# Tuning a minibinder against a Devosia CdiI protein

The starting design is a 94-residue helical minibinder that rests its third and fourth helices against a CdiI immunity protein domain-containing protein from an unclassified Devosia. Every structure and every verdict on binding here is computed, not measured.

Target sequence, possibly one domain of the protein: MIQSRAPKIFYKFADNVRDATPNYDSSNEEMILWGLSKFYGSNRQAELLELATCLRQMLGGQFTDEELNRFYTASDANIKYSDPSLLRAFLDDAVVIVERELT

Starting binder: MTQEEIEELVKEARKEIRKILKDKDSLSSKEKAEKILAILKEVIDNAKEKNKLYLKVQSRFISKELYESVITGKPDLKKIKEMLDSFFNKALSN

A model of the two together, with the target as the first chain:
Amino acid sequence: MIQSRAPKIFYKFADNVRDATPNYDSSNEEMILWGLSKFYGSNRQAELLELATCLRQMLGGQFTDEELNRFYTASDANIKYSDPSLLRAFLDDAVVIVERELT
Amino acid sequence: MTQEEIEELVKEARKEIRKILKDKDSLSSKEKAEKILAILKEVIDNAKEKNKLYLKVQSRFISKELYESVITGKPDLKKIKEMLDSFFNKALSN
Repeated sequence: MIQSRAPKIFYKFADNVRDATPNYDSSNEEMILWGLSKFYGSNRQAELLELATCLRQMLGGQFTDEELNRFYTASDANIKYSDPSLLRAFLDDAVVIVERELT
Repeated sequence: MTQEEIEELVKEARKEIRKILKDKDSLSSKEKAEKILAILKEVIDNAKEKNKLYLKVQSRFISKELYESVITGKPDLKKIKEMLDSFFNKALSN
């Protein structure tokens, strides 16, 4: 199936991804935690589960680094990746962090 | 700090923040924001190391919301309370 956009939950996360510090060298974890700050209130656990499911599906082998990067580049994230493999590494880190928040 | 000590710290922090948010006559919106953020900093300073980074990021996100409320004069109290509850739940996590 050809998809032009990732699911809405991915963009709720990705649109809020930003360099978390004025010191210019935010870790992947810091940037991911900014993205996760949009998830609060009574829906937080359900939305984090939806996000984890979305990320695992996106990373499940059906998309190239370039395809994933096109989904992400369509977001409002401050950080963009000219090397698509860095995006995949970032999303791999995001799955780990989201899954820790669910347990 | 033991889990019991963290629980007592969070209990006192929630109580103080509720009092600040209910205040109608004594504190400006800016003073409320400053007091709330100071309480969050105390929780962060005493939180388990594994939680500190997350709590620091959450507090900066809450700070942004609180100061937006100062600028607009229109606080979204439900949103602020939900963000604070998520902060405190993280502070309590093992």

On binder helix 3, L53 lies against target E29, E30 and L33, and V57 covers target L33 and W34. Binder Y54 touches target L33 and E101 and hydrogen-bonds to target R44. Binder F61 sits among target W34, S37, K38 and Y40, while binder K64 is near the similarly charged target R18.

On binder helix 4, K79, E82 and M83 gather around target Y40, with E82 also reaching target G41. Binder K90 forms a salt bridge with target E101.

Each variant changes the parent, meaning the best binder design so far.

## 1. K90->H

K90->H in the binder gives a far poorer predicted binder than the parent. The helix 4 lysine pairs with target E101, and with histidine no reliable placement emerges. Histidine is shorter and mostly neutral, so it probably cannot sustain that salt bridge.

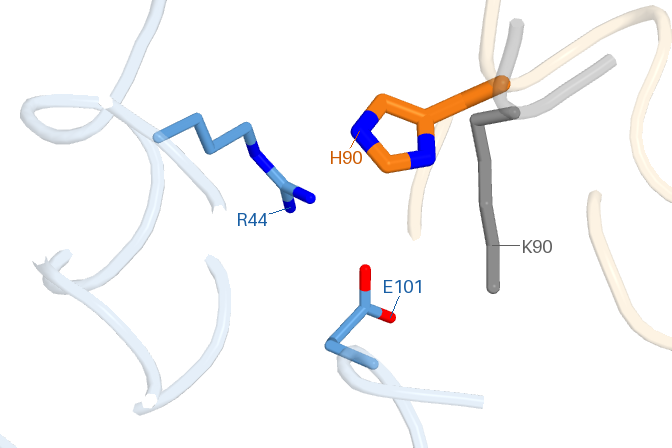
K90->H near target R44 and E101, with the old side chain gray, the new one orange and target residues blue. Each close-up shows one of several predicted models, with close polar atoms joined by dashes; only those that persist from model to model count as bonds in the text.

## 2. L53->F

Against the parent, L53->F is predicted to be far worse. Leucine fits against target E29, E30 and L33, whereas the variant has no dependable pose. Phenylalanine is also hydrophobic, but its broad, rigid ring may not fit this helical surface.

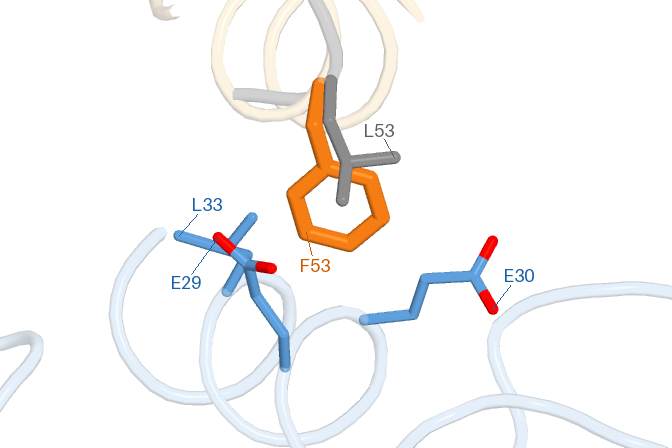
L53->F, overlaid on the parent's pose, beside target E29, E30 and L33.

## 3. F61->S and K90->M

If the binder is given F61->S and K90->M, it is expected to bind far worse. Its placement becomes uncertain. Serine removes the ring lying among target W34, S37, K38 and Y40, and methionine removes the charge facing target E101. Either loss, or both, could be responsible.

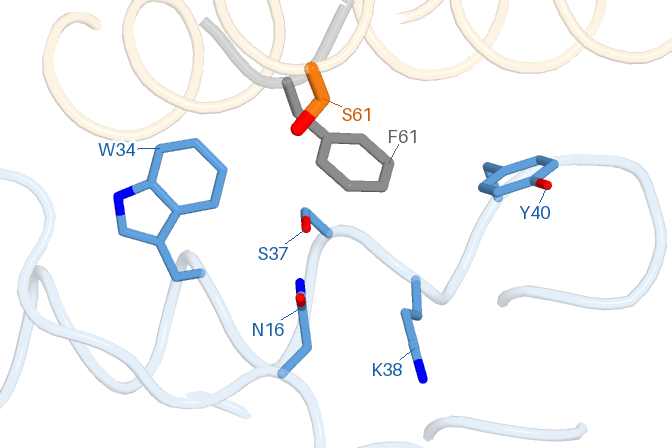
F61->S with target N16, W34, S37, K38 and Y40.

## 4. M83->D

M83->D makes a much weaker predicted binder than the parent. Methionine on helix 4 offers target Y40 a flexible, nonpolar surface. Aspartate yields no convincing complex, perhaps because a short, charged group is costly to shield from water beside that ring.

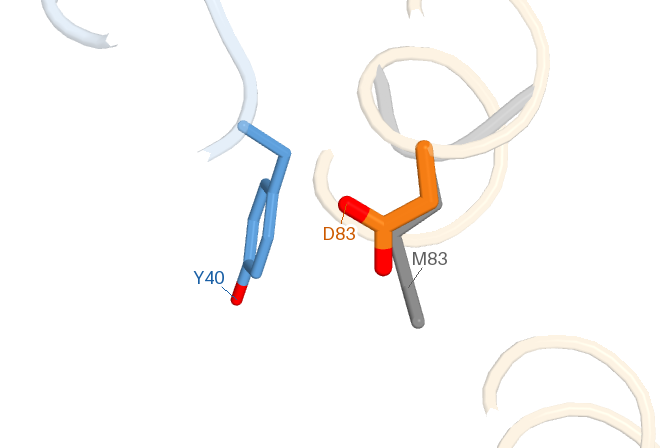
M83->D, overlaid on the parent's pose, beside target Y40.

## 5. F61->D

Compared with the parent, F61->D is computed to be far worse. The aromatic contact with target W34, S37, K38 and Y40 is removed, and no trustworthy pose remains. This single change suggests that the ring matters, though the added charge may also hurt.

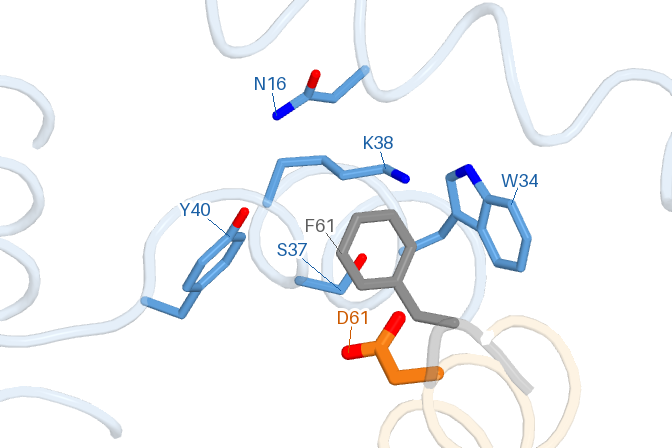
F61->D among target N16, W34, S37, K38 and Y40.

## 6. R60->M

With R60->M, the binder is predicted to hold the target far less well. This helix 3 arginine only grazes target A20 and W34, yet methionine leaves the docking unresolved. Such light contacts do not explain so large a loss.

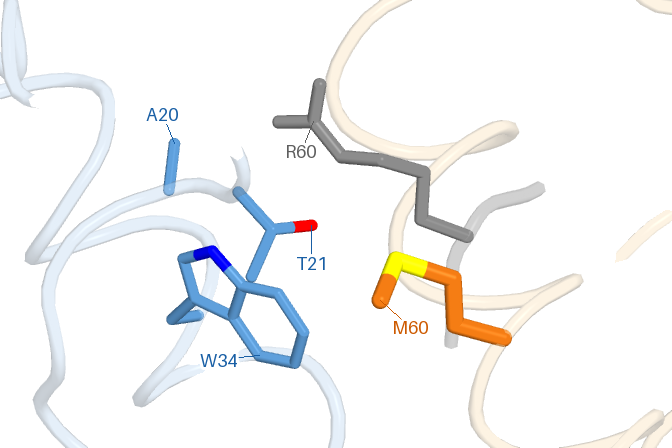
R60->M near target A20, T21 and W34.

## 7. L53->E

L53->E yields a far poorer modelled binder than the parent. No clear binding arrangement is found. Glutamate would replace leucine's nonpolar contact with target L33 and bring negative charge beside target E29 and E30, making repulsion a plausible contributor.

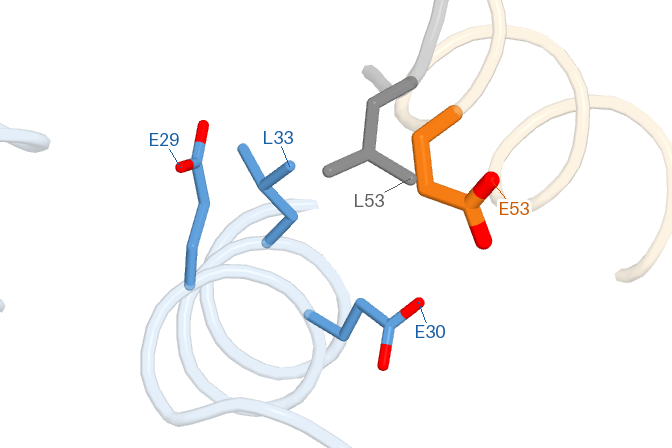
L53->E beside target E29, E30 and L33.

## 8. R60->L

Relative to the parent, R60->L comes out far worse in the prediction. Arginine's faint contact with target A20 and W34 gives way to an uncertain pose. Like methionine, leucine suggests that nonpolar bulk cannot stand in for arginine.

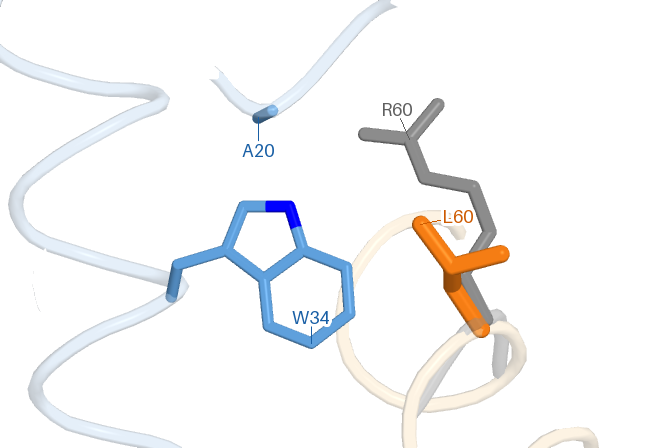
R60->L, overlaid on the parent's pose, near target A20 and W34.

## 9. V57->F

If the binder carries V57->F, its expected binding is far weaker. Compact valine sits against target L33 and W34, in the middle of helix 3's contact face. The variant cannot be placed reliably, possibly because the larger ring holds the helices apart.

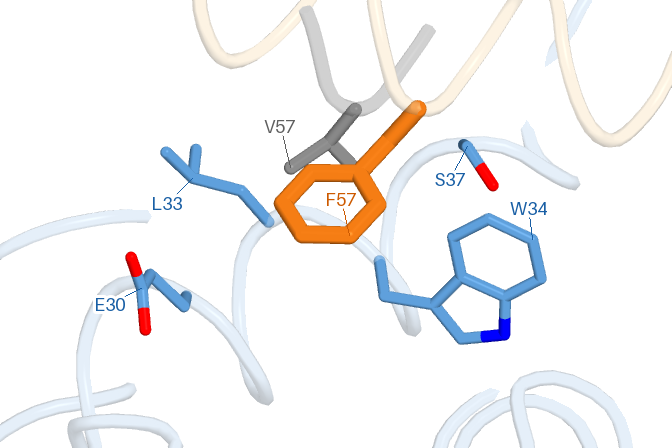
V57->F with target E30, L33, W34 and S37.

## 10. R60->S

R60->S produces a much poorer predicted binder than the parent. With serine replacing the arginine that skims target A20 and W34, the complex is again ill-defined. A small polar residue also fails, hinting that arginine's charge or particular shape matters.

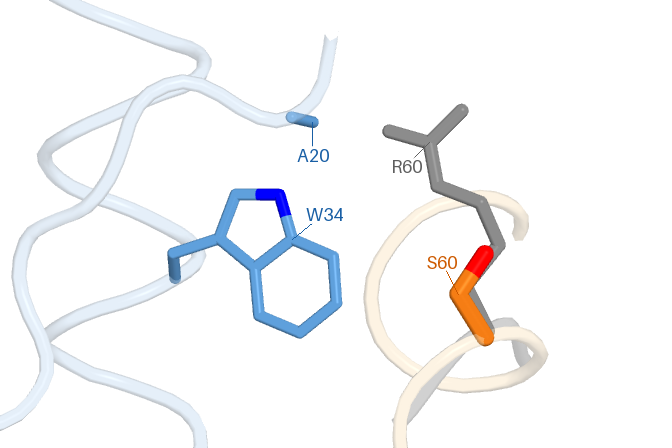
R60->S near target A20 and W34.

## 11. L53->A

Set beside the parent, L53->A is predicted to be far worse. No secure pose emerges, and alanine is probably too short to cover target E29, E30 and L33. Larger, charged and smaller replacements all lose to leucine, and the starting design remains the parent.

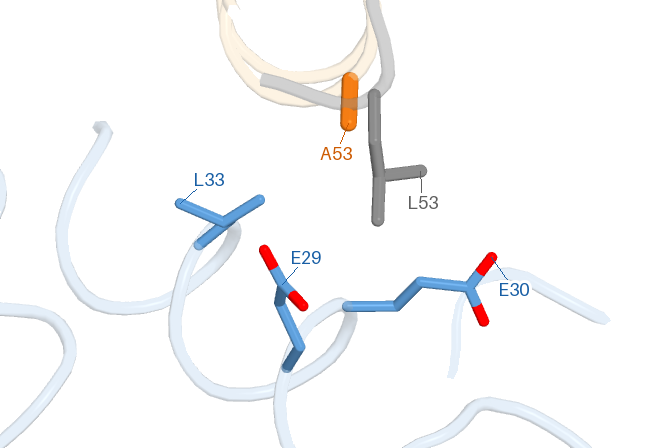
L53->A beside target E29, E30 and L33.

## 12. K79->E

Given K79->E, the binder is expected to bind far better. Lysine on helix 4 simply rests against target Y40. Glutamate keeps that contact and adds a hydrogen bond, plausibly accepting it from the tyrosine hydroxyl. The bond, the reversed charge or both may help. This variant becomes the parent.

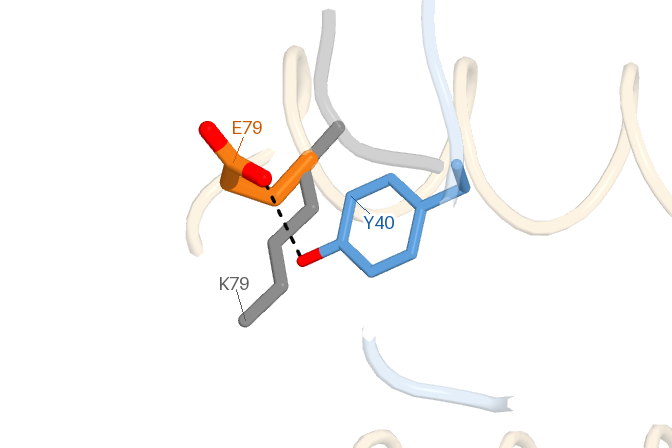
K79->E beside target Y40.

## 13. S86->Y

S86->Y gives a poorer predicted binder than the new parent. Serine on helix 4 hardly reaches target Y40 and R44. Tyrosine lies against both and hydrogen-bonds to that arginine, while binder F61 regains contact with target Y40. These added contacts do not explain the decline, and the change is dropped.

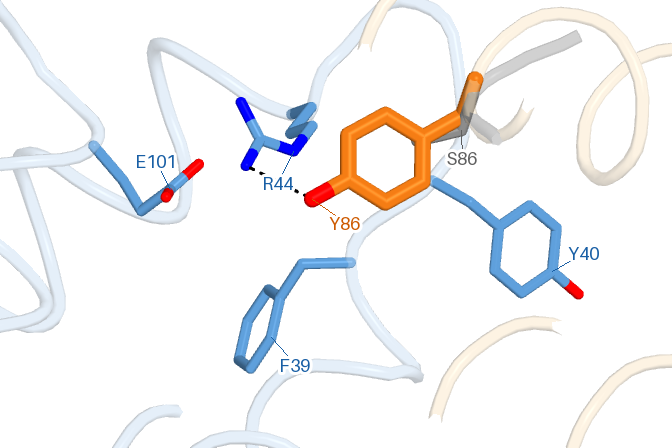
S86->Y with target F39, Y40, R44 and E101.

## 14. Y54->I

Against the parent, Y54->I is computed to be worse. Isoleucine preserves the packing with target L33 and E101, but its side chain cannot make tyrosine's hydrogen bond to target R44. Losing that link is a reasonable explanation, so far as the contacts show.

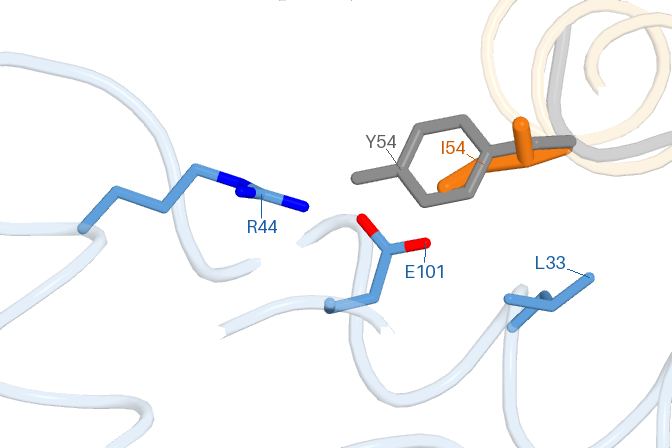
Y54->I with target L33, R44 and E101.

## 15. R60->Y

If the binder receives R60->Y, it is predicted to bind far worse. Arginine brushes target A20 and W34, while tyrosine leaves no credible pose. An aromatic replacement thus joins the aliphatic and small polar failures, all of which lack the positive charge.

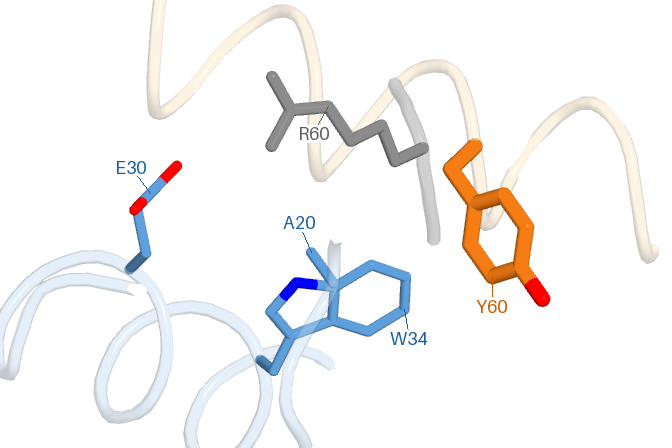
R60->Y near target A20, E30 and W34.

## 16. S86->F

S86->F makes a better predicted binder than the parent. Phenylalanine covers target Y40 and R44, which serine scarcely meets. Elsewhere, binder Q58 gains a hydrogen bond to the backbone of target S37, and binder R60 a salt bridge with target E30. Binder L53, E79 and E82 lose packing against target E30, Y40 and G41, respectively.

Tyrosine loses from the same parent and differs only by a hydroxyl. The site therefore seems to welcome a ring, while the hydroxyl may be awkward to accommodate. S86->F is carried forward with K79->E.

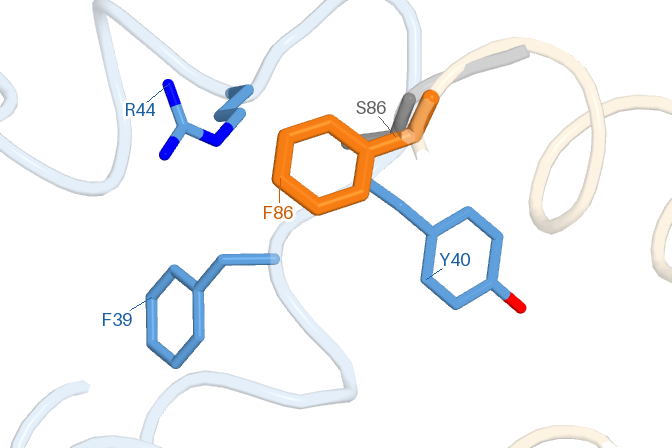
S86->F with target F39, Y40 and R44.

## 17. E12->K and S93->T

Compared with the parent, E12->K plus S93->T is predicted to be better. Neither position, on helix 1 and in a loop respectively, touches the target steadily before or after. Binder L53 recovers contact with target E30, and binder Q58 settles against target S37. The benefit may be indirect and cannot be assigned to either change alone. Both are kept.

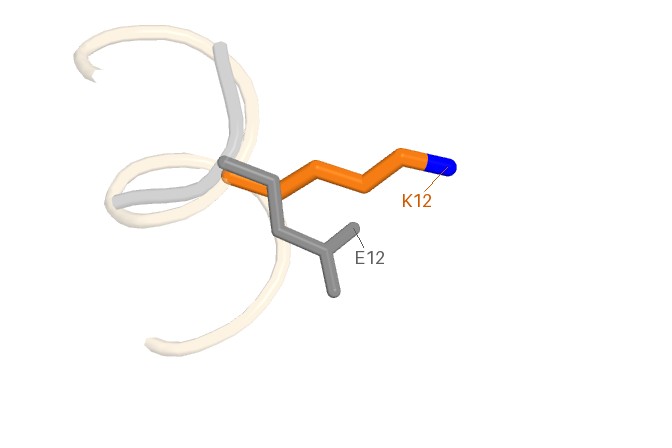
E12->K, with no target residue near enough to draw.

## 18. E79->Q

With E79->Q, the binder is expected to bind far worse than the parent. Glutamine retains the hydrogen bond to target Y40 and adds packing there, but binder Q58 loses its bond to the target S37 backbone. Since both lysine and glutamine trail glutamate, negative charge may matter beyond the hydrogen bond, although no charged partner is evident. Glutamate stays.

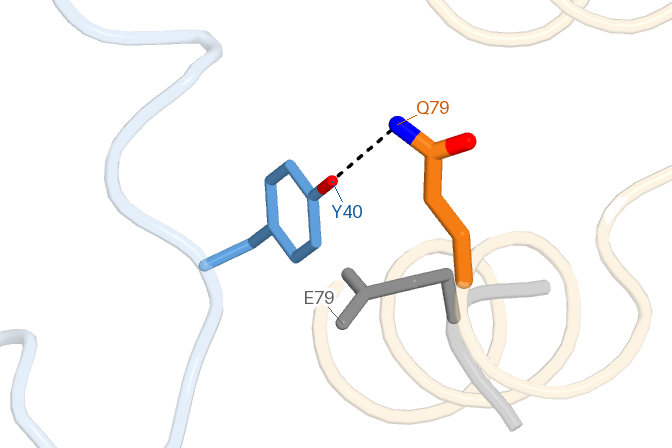
E79->Q beside target Y40.

## 19. Y54->T and F61->Y

Y54->T with F61->Y gives a far poorer predicted binder than the parent. Threonine only just reaches target L33 and E101 and loses the hydrogen bond to target R44. Binder Y61 keeps phenylalanine's contacts with target W34, S37, K38 and Y40, and binder K64 is no longer close to target R18. The lost contacts point toward position 54, but neither change is tested alone. Neither is kept.

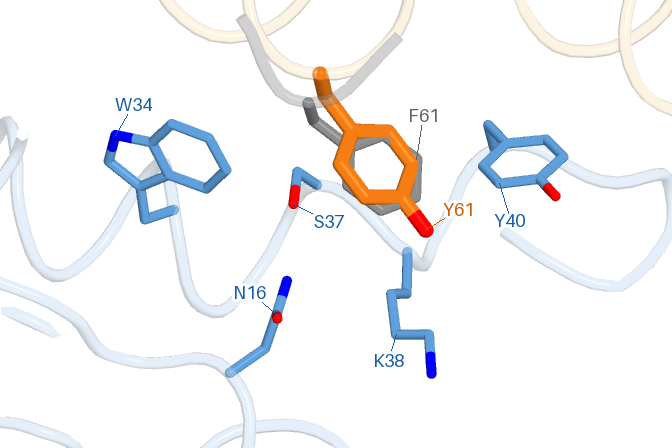
F61->Y among target N16, W34, S37, K38 and Y40.

## The resulting design

The best design is variant 17, carrying E12->K, K79->E, S86->F and S93->T. It is predicted to bind far better than the start, with a confidently modelled interface.

Final binder: MTQEEIEELVKKARKEIRKILKDKDSLSSKEKAEKILAILKEVIDNAKEKNKLYLKVQSRFISKELYESVITGKPDLKEIKEMLDFFFNKALTN

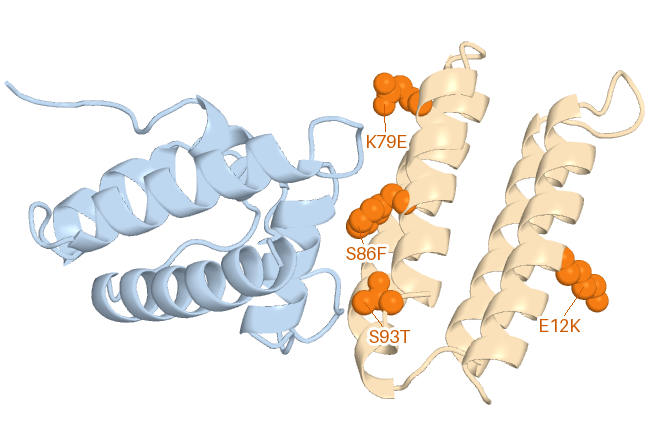
The final complex, with the target pale blue, the binder pale orange and side chains that differ from the start as orange spheres.

## What this target wants

On binder helix 3, the predictions favor closely fitted hydrophobic side chains: leucine at 53 against target L33, compact valine at 57 against target L33 and W34, and phenylalanine at 61 between target W34 and Y40. They also favor tyrosine at 54, bonded to target R44, and arginine at 60, although its final contact is simply packing against target W34. Binder Q58 bonds to the target S37 backbone but is never varied.

On binder helix 4, they favor surrounding target Y40 with glutamate at 79, methionine at 83 and phenylalanine at 86, alongside the untested E82. Lysine at 90 supplies the positive partner for target E101.

The predictions argue against resizing binder position 53, enlarging 57, shrinking 54, or placing acids at 53, 61 or 83. They also disfavor removing the charge at 60, 79 or 90, and adding a hydroxyl to the ring at 86, even though that hydroxyl-bearing ring makes an extra hydrogen bond.